The target is a 3'-5' exoribonuclease from Ferriphaselus amnicola: MTVQRIYFDTEFTQFESPRLISIALVAEGSDREFYAEPNDTYQPSDCSDFVLDVVLPRLTRLPEHTMSEAHLSFRLAEWIEGFSGQVELISDAPAWDWPFIAQLFQENGYGWPRNLIRQCGKPRETHGKYGRRMAEYWVTHYAMMHNALTDARSLKYAEQKANRP

The starting binder is a nanobody, numbered sequentially along its chain: QVQLVESGGGLVQAGGSLRLSCAASGSPFPFVSMGWYRQAPGKQREVVATSSSGLVAIYADSVKGRFTISRDNDKNTVDLQMNNLKPEDTADYYCRASLLIGPIYLGPYWGQGTQVTVSS

In silico complex, binder last:
């Protein structure tokens, strides 16, 4: 009964009234990834100063990543249902990231993916190793810090390396 | 010690053009972002355009296709070319800049503003 764990991260406009900017999902135990930048969820005026200056410039803006929120909901649901087992999404900040999952699947009419667990998990942080492995990751990846895909990959790296002897 | 000084504002008829310029001083580090905000009477200050080092410029939807932001890193200046101006573009325009030094975000820093008035 092994659950498929998938690390995810979101970037959003601000804390007060957050709107989705990008979302990334990175599967544990494989190289399967999902990344999207919805084009109809926000305006630059919705963004905090930090988001405007740091987050938005780090978006890829590639056509294959750019889509409406409704299309994102559909493609993400298909991607999740492509896994054979139950899926648990993992975030280091579920209070901020998880509500976007509910918005994508409950509010946009596609319904909840049939294999998606309705609760967000957290990385297994053990004895300070997790923090040390996270620091290792950022030594070589800091230029793309605050990009959802790079940030989701950091969770996978840190947890997997913290669990090694 | 960061100082931003705007110039180029004034009165122009609808359909006309203006070029705003901003000179920055007082930082030994390159600015991560330089840009322009505006504030009309009774309204909140809003982003018009920003330019991040080496990346695509960001524009408000209301000015896309009409305004062009440009930077000169050697002179530490950021300019805003405003074409096809409309009465609703009337506002105080503020230069804005920020720094990112490793993980440390500093700013935003603001200029004193320059008035743009577009008459019909």
């Amino acid at each position: 009964m092994t659950v498929q764990r998938i690390y995810f991260d979101t970037e959003f406009t601000q804390f007060e009234s957050p709107r989705l900017i990008s979302i990334a999902l990175v599967a544990e135990g494989s190289d399967r990834e999902f990344y999207a930048e919805p084009n109809d969820t926000y305006q630059p005026s919705d963004c905090s100063d930090f988001v405007l200056d740091v987050v938005l410039p780090r978006l890829t803006r590639l056509p294959e990543h750019t889509m409406s929120e409704a299309h994102l909901s559909f493609r993400l649901a298909e991607w999740i249902e492509g896994f054979s087992g139950q899926v648990e999404l993992i975030s280091d900040a579920p209070a901020w990231d998880w509500p976007f999952i509910a918005q994508l699947f409950q509010e946009n009419g596609y319904g909840w993916p049939r294999n998606l667990i309705r609760q967000c998990g957290k990385p297994r942080e053990t004895h300070g190793k997790y923090g040390r492995r996270m620091a290792e990751y950022w030594v070589t990846h800091y230029a793309m810090m605050h990009n959802a895909l790079t940030d989701a990959r950091s969770l996978k790296y840190a947890e997997q390396k913290a669990n090694r002897p | 010690q960061v100082q931003l000084v705007e110039s180029g504002g004034g009165l122009v008829q609808a359909g006309g053009s203006l070029r705003l310029s901003c000179a920055a001083s007082g930082s030994p580090f390159p600015f991560v972002s330089m840009g322009w905000y505006r504030q009309a009477p009774g309204k909140q200050r809003e982003v018009v355009a920003t330019s991040s080092s080496g990346l695509v410029a960001i524009y408000a939807d209301s000015v896309k296709g009409r305004f062009t932001i440009s930077r000169d890193n050697d002179k530490n200046t950021v300019d805003l070319q405003m074409n096809n101006l409309k009465p609703e573009d009337t506002a105080d325009y503020y230069c804005r800049a920020s720094l990112l030094i490793g993980p440390i975000y500093l700013g935003p820093y603001w200029g004193q503003g320059t008035q743009v008035t577009v008459s019909s």

All structures and binding effects described here are predicted by computation, and none has been measured.

## Variant 1: Arginine at 105

Y105R, in the binder's CDR3, is predicted to bind far worse than the starting design, which remains the current lead. The tyrosine lies against target F50, D53 and V54 and hydrogen bonds to D53. Arginine might seem a natural partner for that aspartate, but the variant cannot be placed reliably on the target, perhaps because a flexible, charged chain covers F50 and V54 poorly.

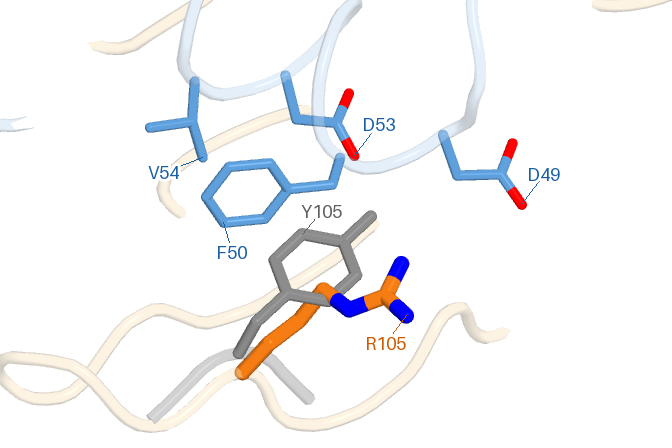
Y105R laid onto the earlier design's pose, with the old side chain gray, the new one orange, and target D49, F50, D53 and V54 blue. The close-ups each come from a single predicted structure, whose polar contacts are dashed; the text counts only contacts that most of the models share.

## Variant 2: Histidine at 33

S33H, in CDR1, brings a large predicted loss. The serine sits against target D53 and hydrogen bonds to it. Histidine can donate a hydrogen bond too, but its ring probably needs more room than is available, and the binding mode becomes uncertain.

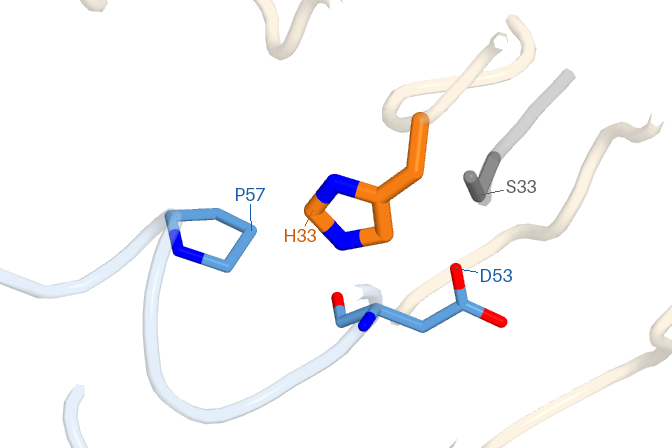
S33H with target D53 and P57.

## Variant 3: Leucine at 52

S52L, in CDR2, is predicted to weaken binding. The binder's serine rests on target P57, while the leucine variant finds no convincing orientation. Proline is a reasonable hydrophobic partner, so the trouble may be size.

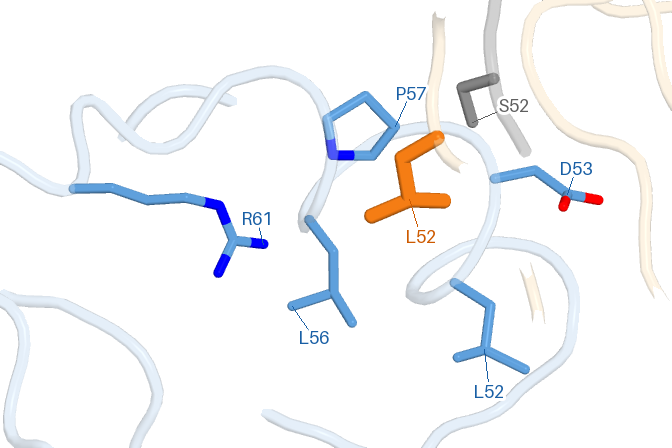
S52L with target L52, D53, L56, P57 and R61.

## Variant 4: Serine at 105

Y105S is much less likely to bind, by the model. Serine keeps a hydroxyl but lacks the ring that covers target F50 and V54 and the reach that carries tyrosine's hydroxyl to D53. No dependable complex emerges, suggesting that a hydroxyl alone is insufficient.

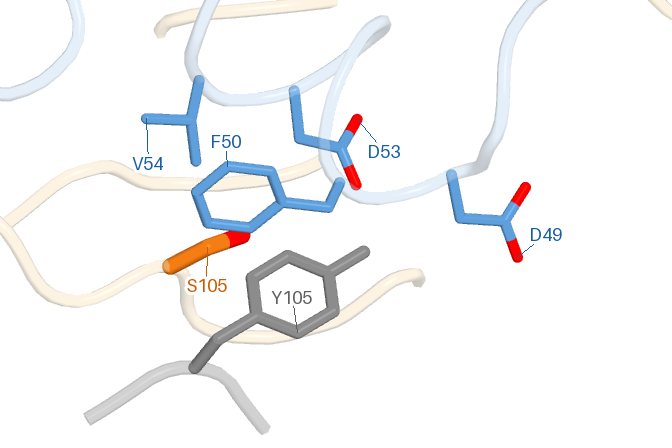
Y105S with target D49, F50, D53 and V54.

## Variant 5: Valine at 58

I58V, in CDR2, is predicted to bind worse. The isoleucine nestles among target P44, L52, L56 and P57, a nonpolar patch. Valine is only a methylene smaller, yet its placement is uncertain; it probably fills the patch less completely.

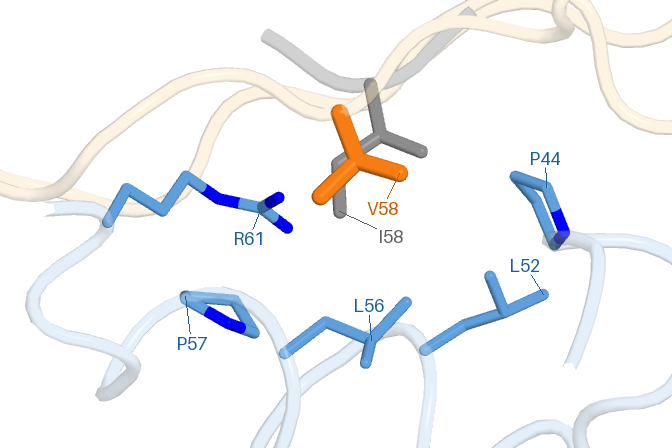
I58V with target P44, L52, L56, P57 and R61.

## Variant 6: Valine at 100

L100V, in CDR3, is predicted to weaken binding sharply. Leucine makes a hydrophobic contact with target V54, and with valine the model cannot settle on an interface. The shorter side chain may fall short of V54, or its branching near the backbone may disturb the loop.

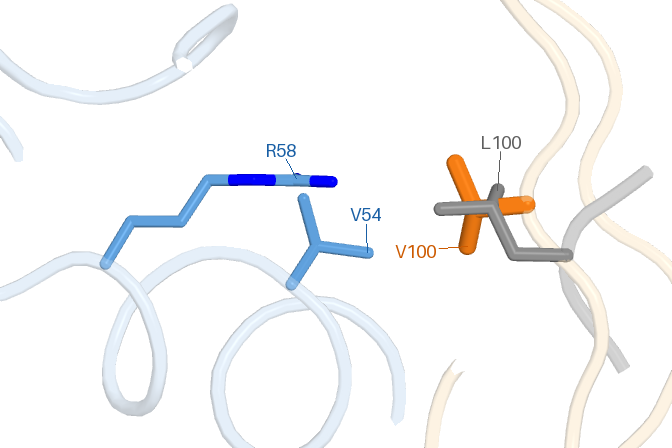
L100V with target V54 and R58.

## Variant 7: Threonine at 98

For S98T, also in CDR3, the predicted loss is large. The serine hydrogen bonds to target D53. Threonine retains the hydroxyl, but the variant has no well-defined binding mode, so the added methyl may crowd the site or turn the hydroxyl away.

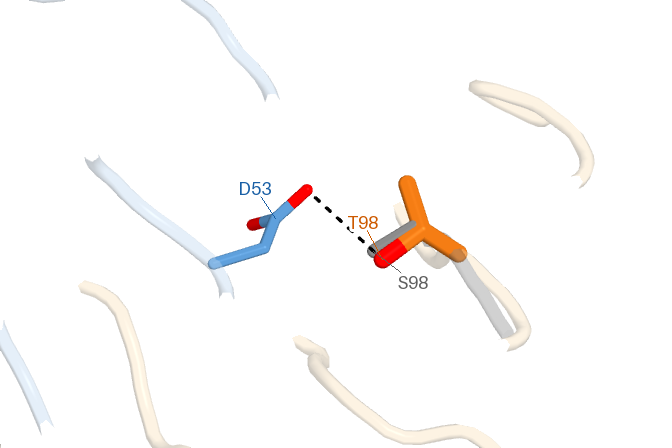
S98T with target D53.

## Variant 8: Tyrosine, histidine and methionine

S33Y/S98H/Y105M is predicted to bind far worse. All three original side chains hydrogen bond to target D53. The serines give way to rings, methionine has no hydroxyl, and the complex is no longer reliably modelled. Crowding and lost hydrogen bonds are both plausible, but the substitutions cannot be judged separately.

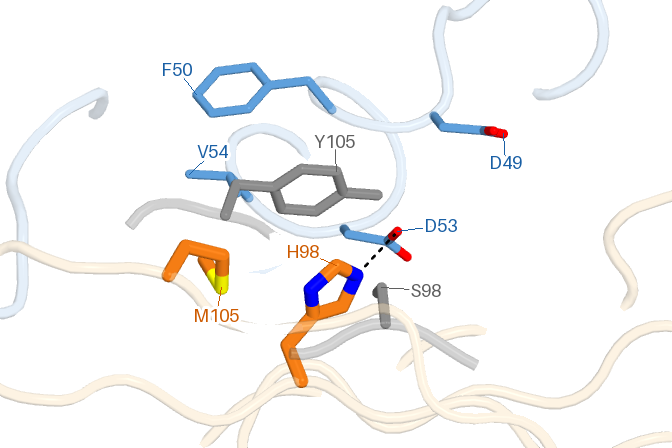
Y105M and S98H with target D49, F50, D53 and V54.

## Variant 9: Aspartate, histidine and asparagine

S33D/S98H/Y105N is also far less likely to bind, by the model. The same partners of target D53 are replaced, and again no clear arrangement results. Aspartate at 33 would put like charges together, and asparagine would leave target F50 and V54 poorly covered, though neither effect is isolated.

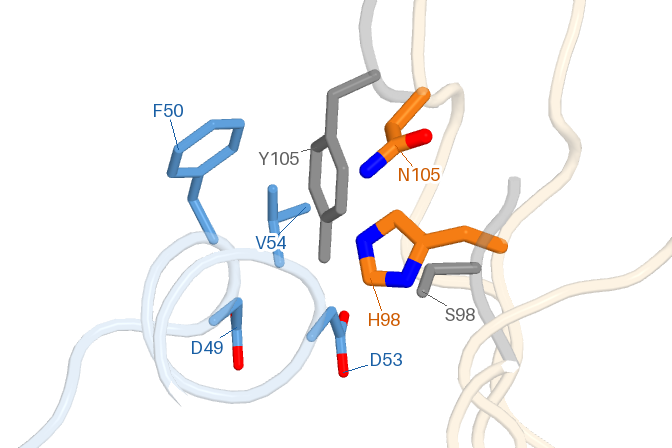
Y105N and S98H, laid onto the earlier design's pose, with target D49, F50, D53 and V54.

## Variant 10: Moving an arginine

Y59S/R96L/S98R gives a predicted loss. In the current lead, CDR3's R96 forms salt bridges with target D49 and D53, S98 hydrogen bonds to D53, and CDR2's Y59 just grazes target P44. Leucine cannot form salt bridges, and arginine at 98 apparently does not make up for the combined changes. The variant's position on the target is unresolved.

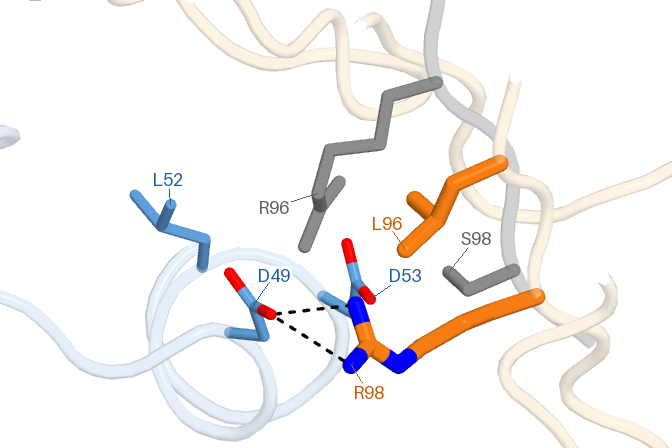
S98R and R96L with target D49, L52 and D53.

## Variant 11: Aromatic replacements

L55Y/L100Y/Y105F is predicted to bind much worse. The leucines, in CDR2 and CDR3, contact target P57 and V54 respectively, while phenylalanine at 105 drops the hydroxyl that can bond to D53. With no trustworthy complex and all three changed together, extra bulk cannot be distinguished from the missing hydroxyl as the cause.

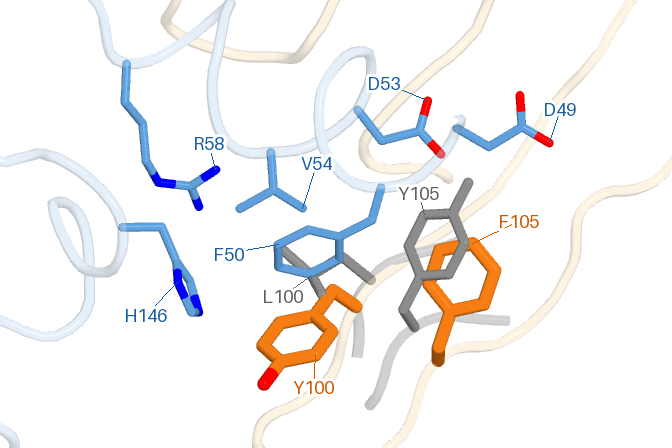
Y105F and L100Y with target D49, F50, D53, V54, R58 and H146.

## Variant 12: Across CDR1 and CDR2

F29Y/S33A/A57L is predicted to bind better and becomes the current lead. Alanine at 33 still sits against target D53 but gives up the hydrogen bond, so that bond is dispensable in this combination. Given the histidine result, small size may matter more here.

Binder positions 29 and 57 make no persistent target contact before or after. In CDR2, however, V56 takes over from L55 against target P57, hinting at a small loop adjustment. No single substitution can be credited with the gain.

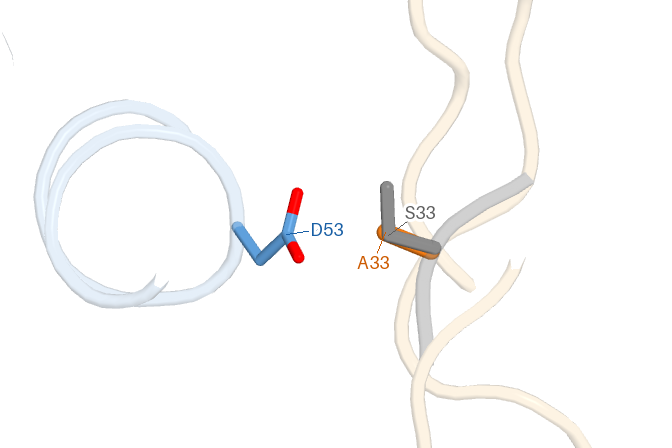
S33A with target D53.

## Variant 13: Across CDR2 and CDR3

V56I/S98G/P103R is predicted to weaken binding relative to the new lead, which is retained. Isoleucine at 56 loses valine's contact with target P57, and glycine at 98 only brushes D53 where serine made a hydrogen bond. Binder P103 lightly touched target Y142; the arginine lies against M145 instead.

The nanobody also shifts, taking framework V47 off target P44 and L52, and binder I58 off P44. The new contact seems a poor exchange for these losses, whichever substitution drives them.

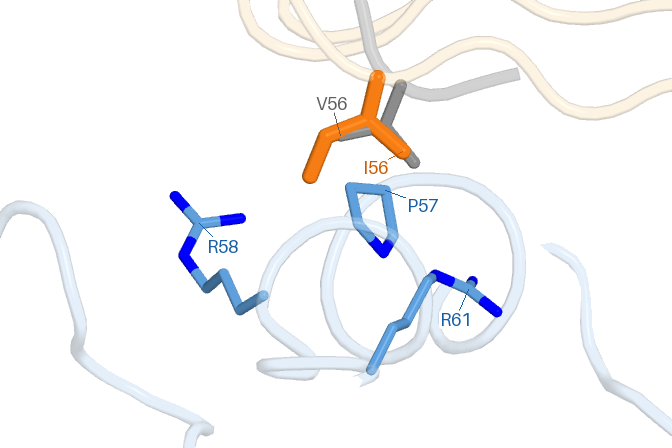
V56I with target P57, R58 and R61.

## Variant 14: Glutamate at 54

G54E, in CDR2, yields a predicted gain and is carried forward in the current lead. Neither glycine nor glutamate holds a steady contact with the target, so the contacts do not explain the result. An effect on loop shape or longer-range electrostatics is possible.

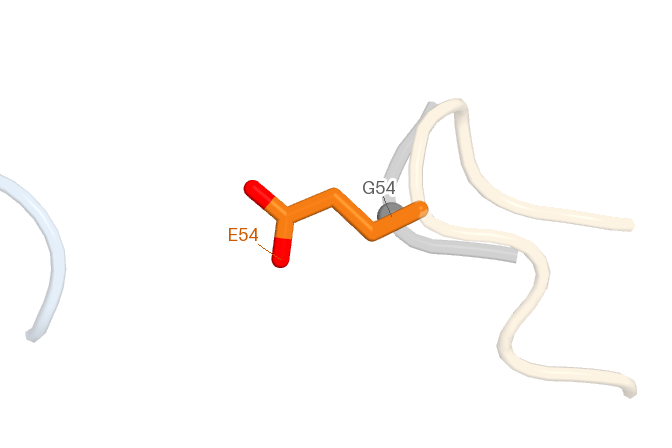
G54E, with no target residue near enough to be drawn.

## Variant 15: Methionine, tryptophan and arginine

S52M/I58W/P108R is predicted to bind far worse than the current lead. Binder S52 rests on target P57, I58 fills the patch of P44, L52, L56 and P57, and CDR3's P108 lies against D49. Every replacement is larger, and the model finds no secure fit. Overcrowding is a reasonable guess, consistent with S52L, but no one substitution can be blamed.

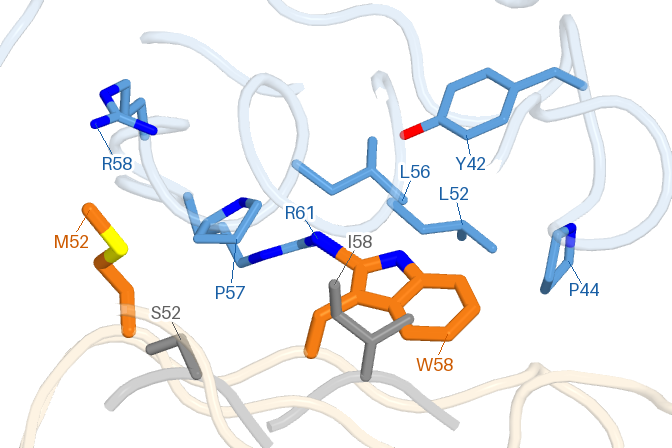
I58W and S52M with target Y42, P44, L52, L56, P57, R58 and R61.

## Variant 16: Arginine at 59

Y59R, in CDR2, makes binding much less likely, by the model, and is not kept. The tyrosine only skims target P44, and arginine makes no lasting contact. The larger changes are in the framework, where Y37 loses target L52 and V47 loses S45 and L52. Y59 may therefore help position the neighbouring binding surface.

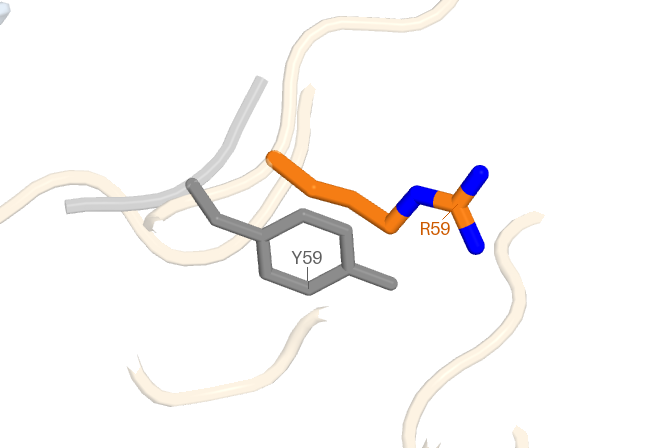
Y59R, with no target residue near enough to be drawn.

## What the target wants

The best design is variant 14, which carries F29Y/S33A/G54E/A57L. It is predicted to bind far better than the start, although its modelled interface is only moderately certain.

Its sequence is: QVQLVESGGGLVQAGGSLRLSCAASGSPYPFVAMGWYRQAPGKQREVVATSSSELVLIYADSVKGRFTISRDNDKNTVDLQMNNLKPEDTADYYCRASLLIGPIYLGPYWGQGTQVTVSS

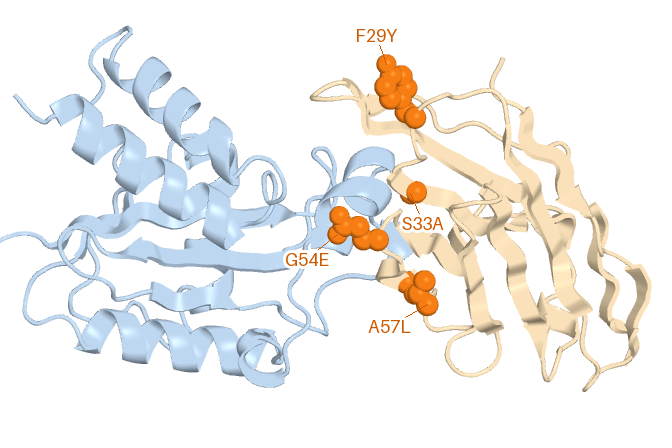
The final complex, with the target pale blue, the binder pale orange and the side chains that differ from the start as orange spheres.

The predictions favor a binder that pairs the acidic residues of a largely helical site and covers the nonpolar surface beside them. Target D49 and D53 take salt bridges from arginine at binder position 96, and D53 accepts hydrogen bonds from serine at 98 and tyrosine at 105. That tyrosine also spans target D49, F50 and V54, and no variant replacing it fares well. Leucine is preferred to valine at 100, against target V54, while binder P108 rests on D49.

On the neighbouring patch, the model favors isoleucine at binder position 58, against target P44, L52, L56 and P57. Binder Y37, V47 and T50 also cover target L52, and binder S52 and V56 meet P57. Tyrosine at 59 appears to support this side indirectly.

The predictions argue against enlarging binder positions 33, 52 and 98, shortening 58 or 100, and placing arginine at 59 or 105. Even conservative substitutions at the interface can be costly. The predicted gains leave the central contacts largely in place, combining alanine at 33 with changes at CDR1 and CDR2 positions that make no steady contact with the target.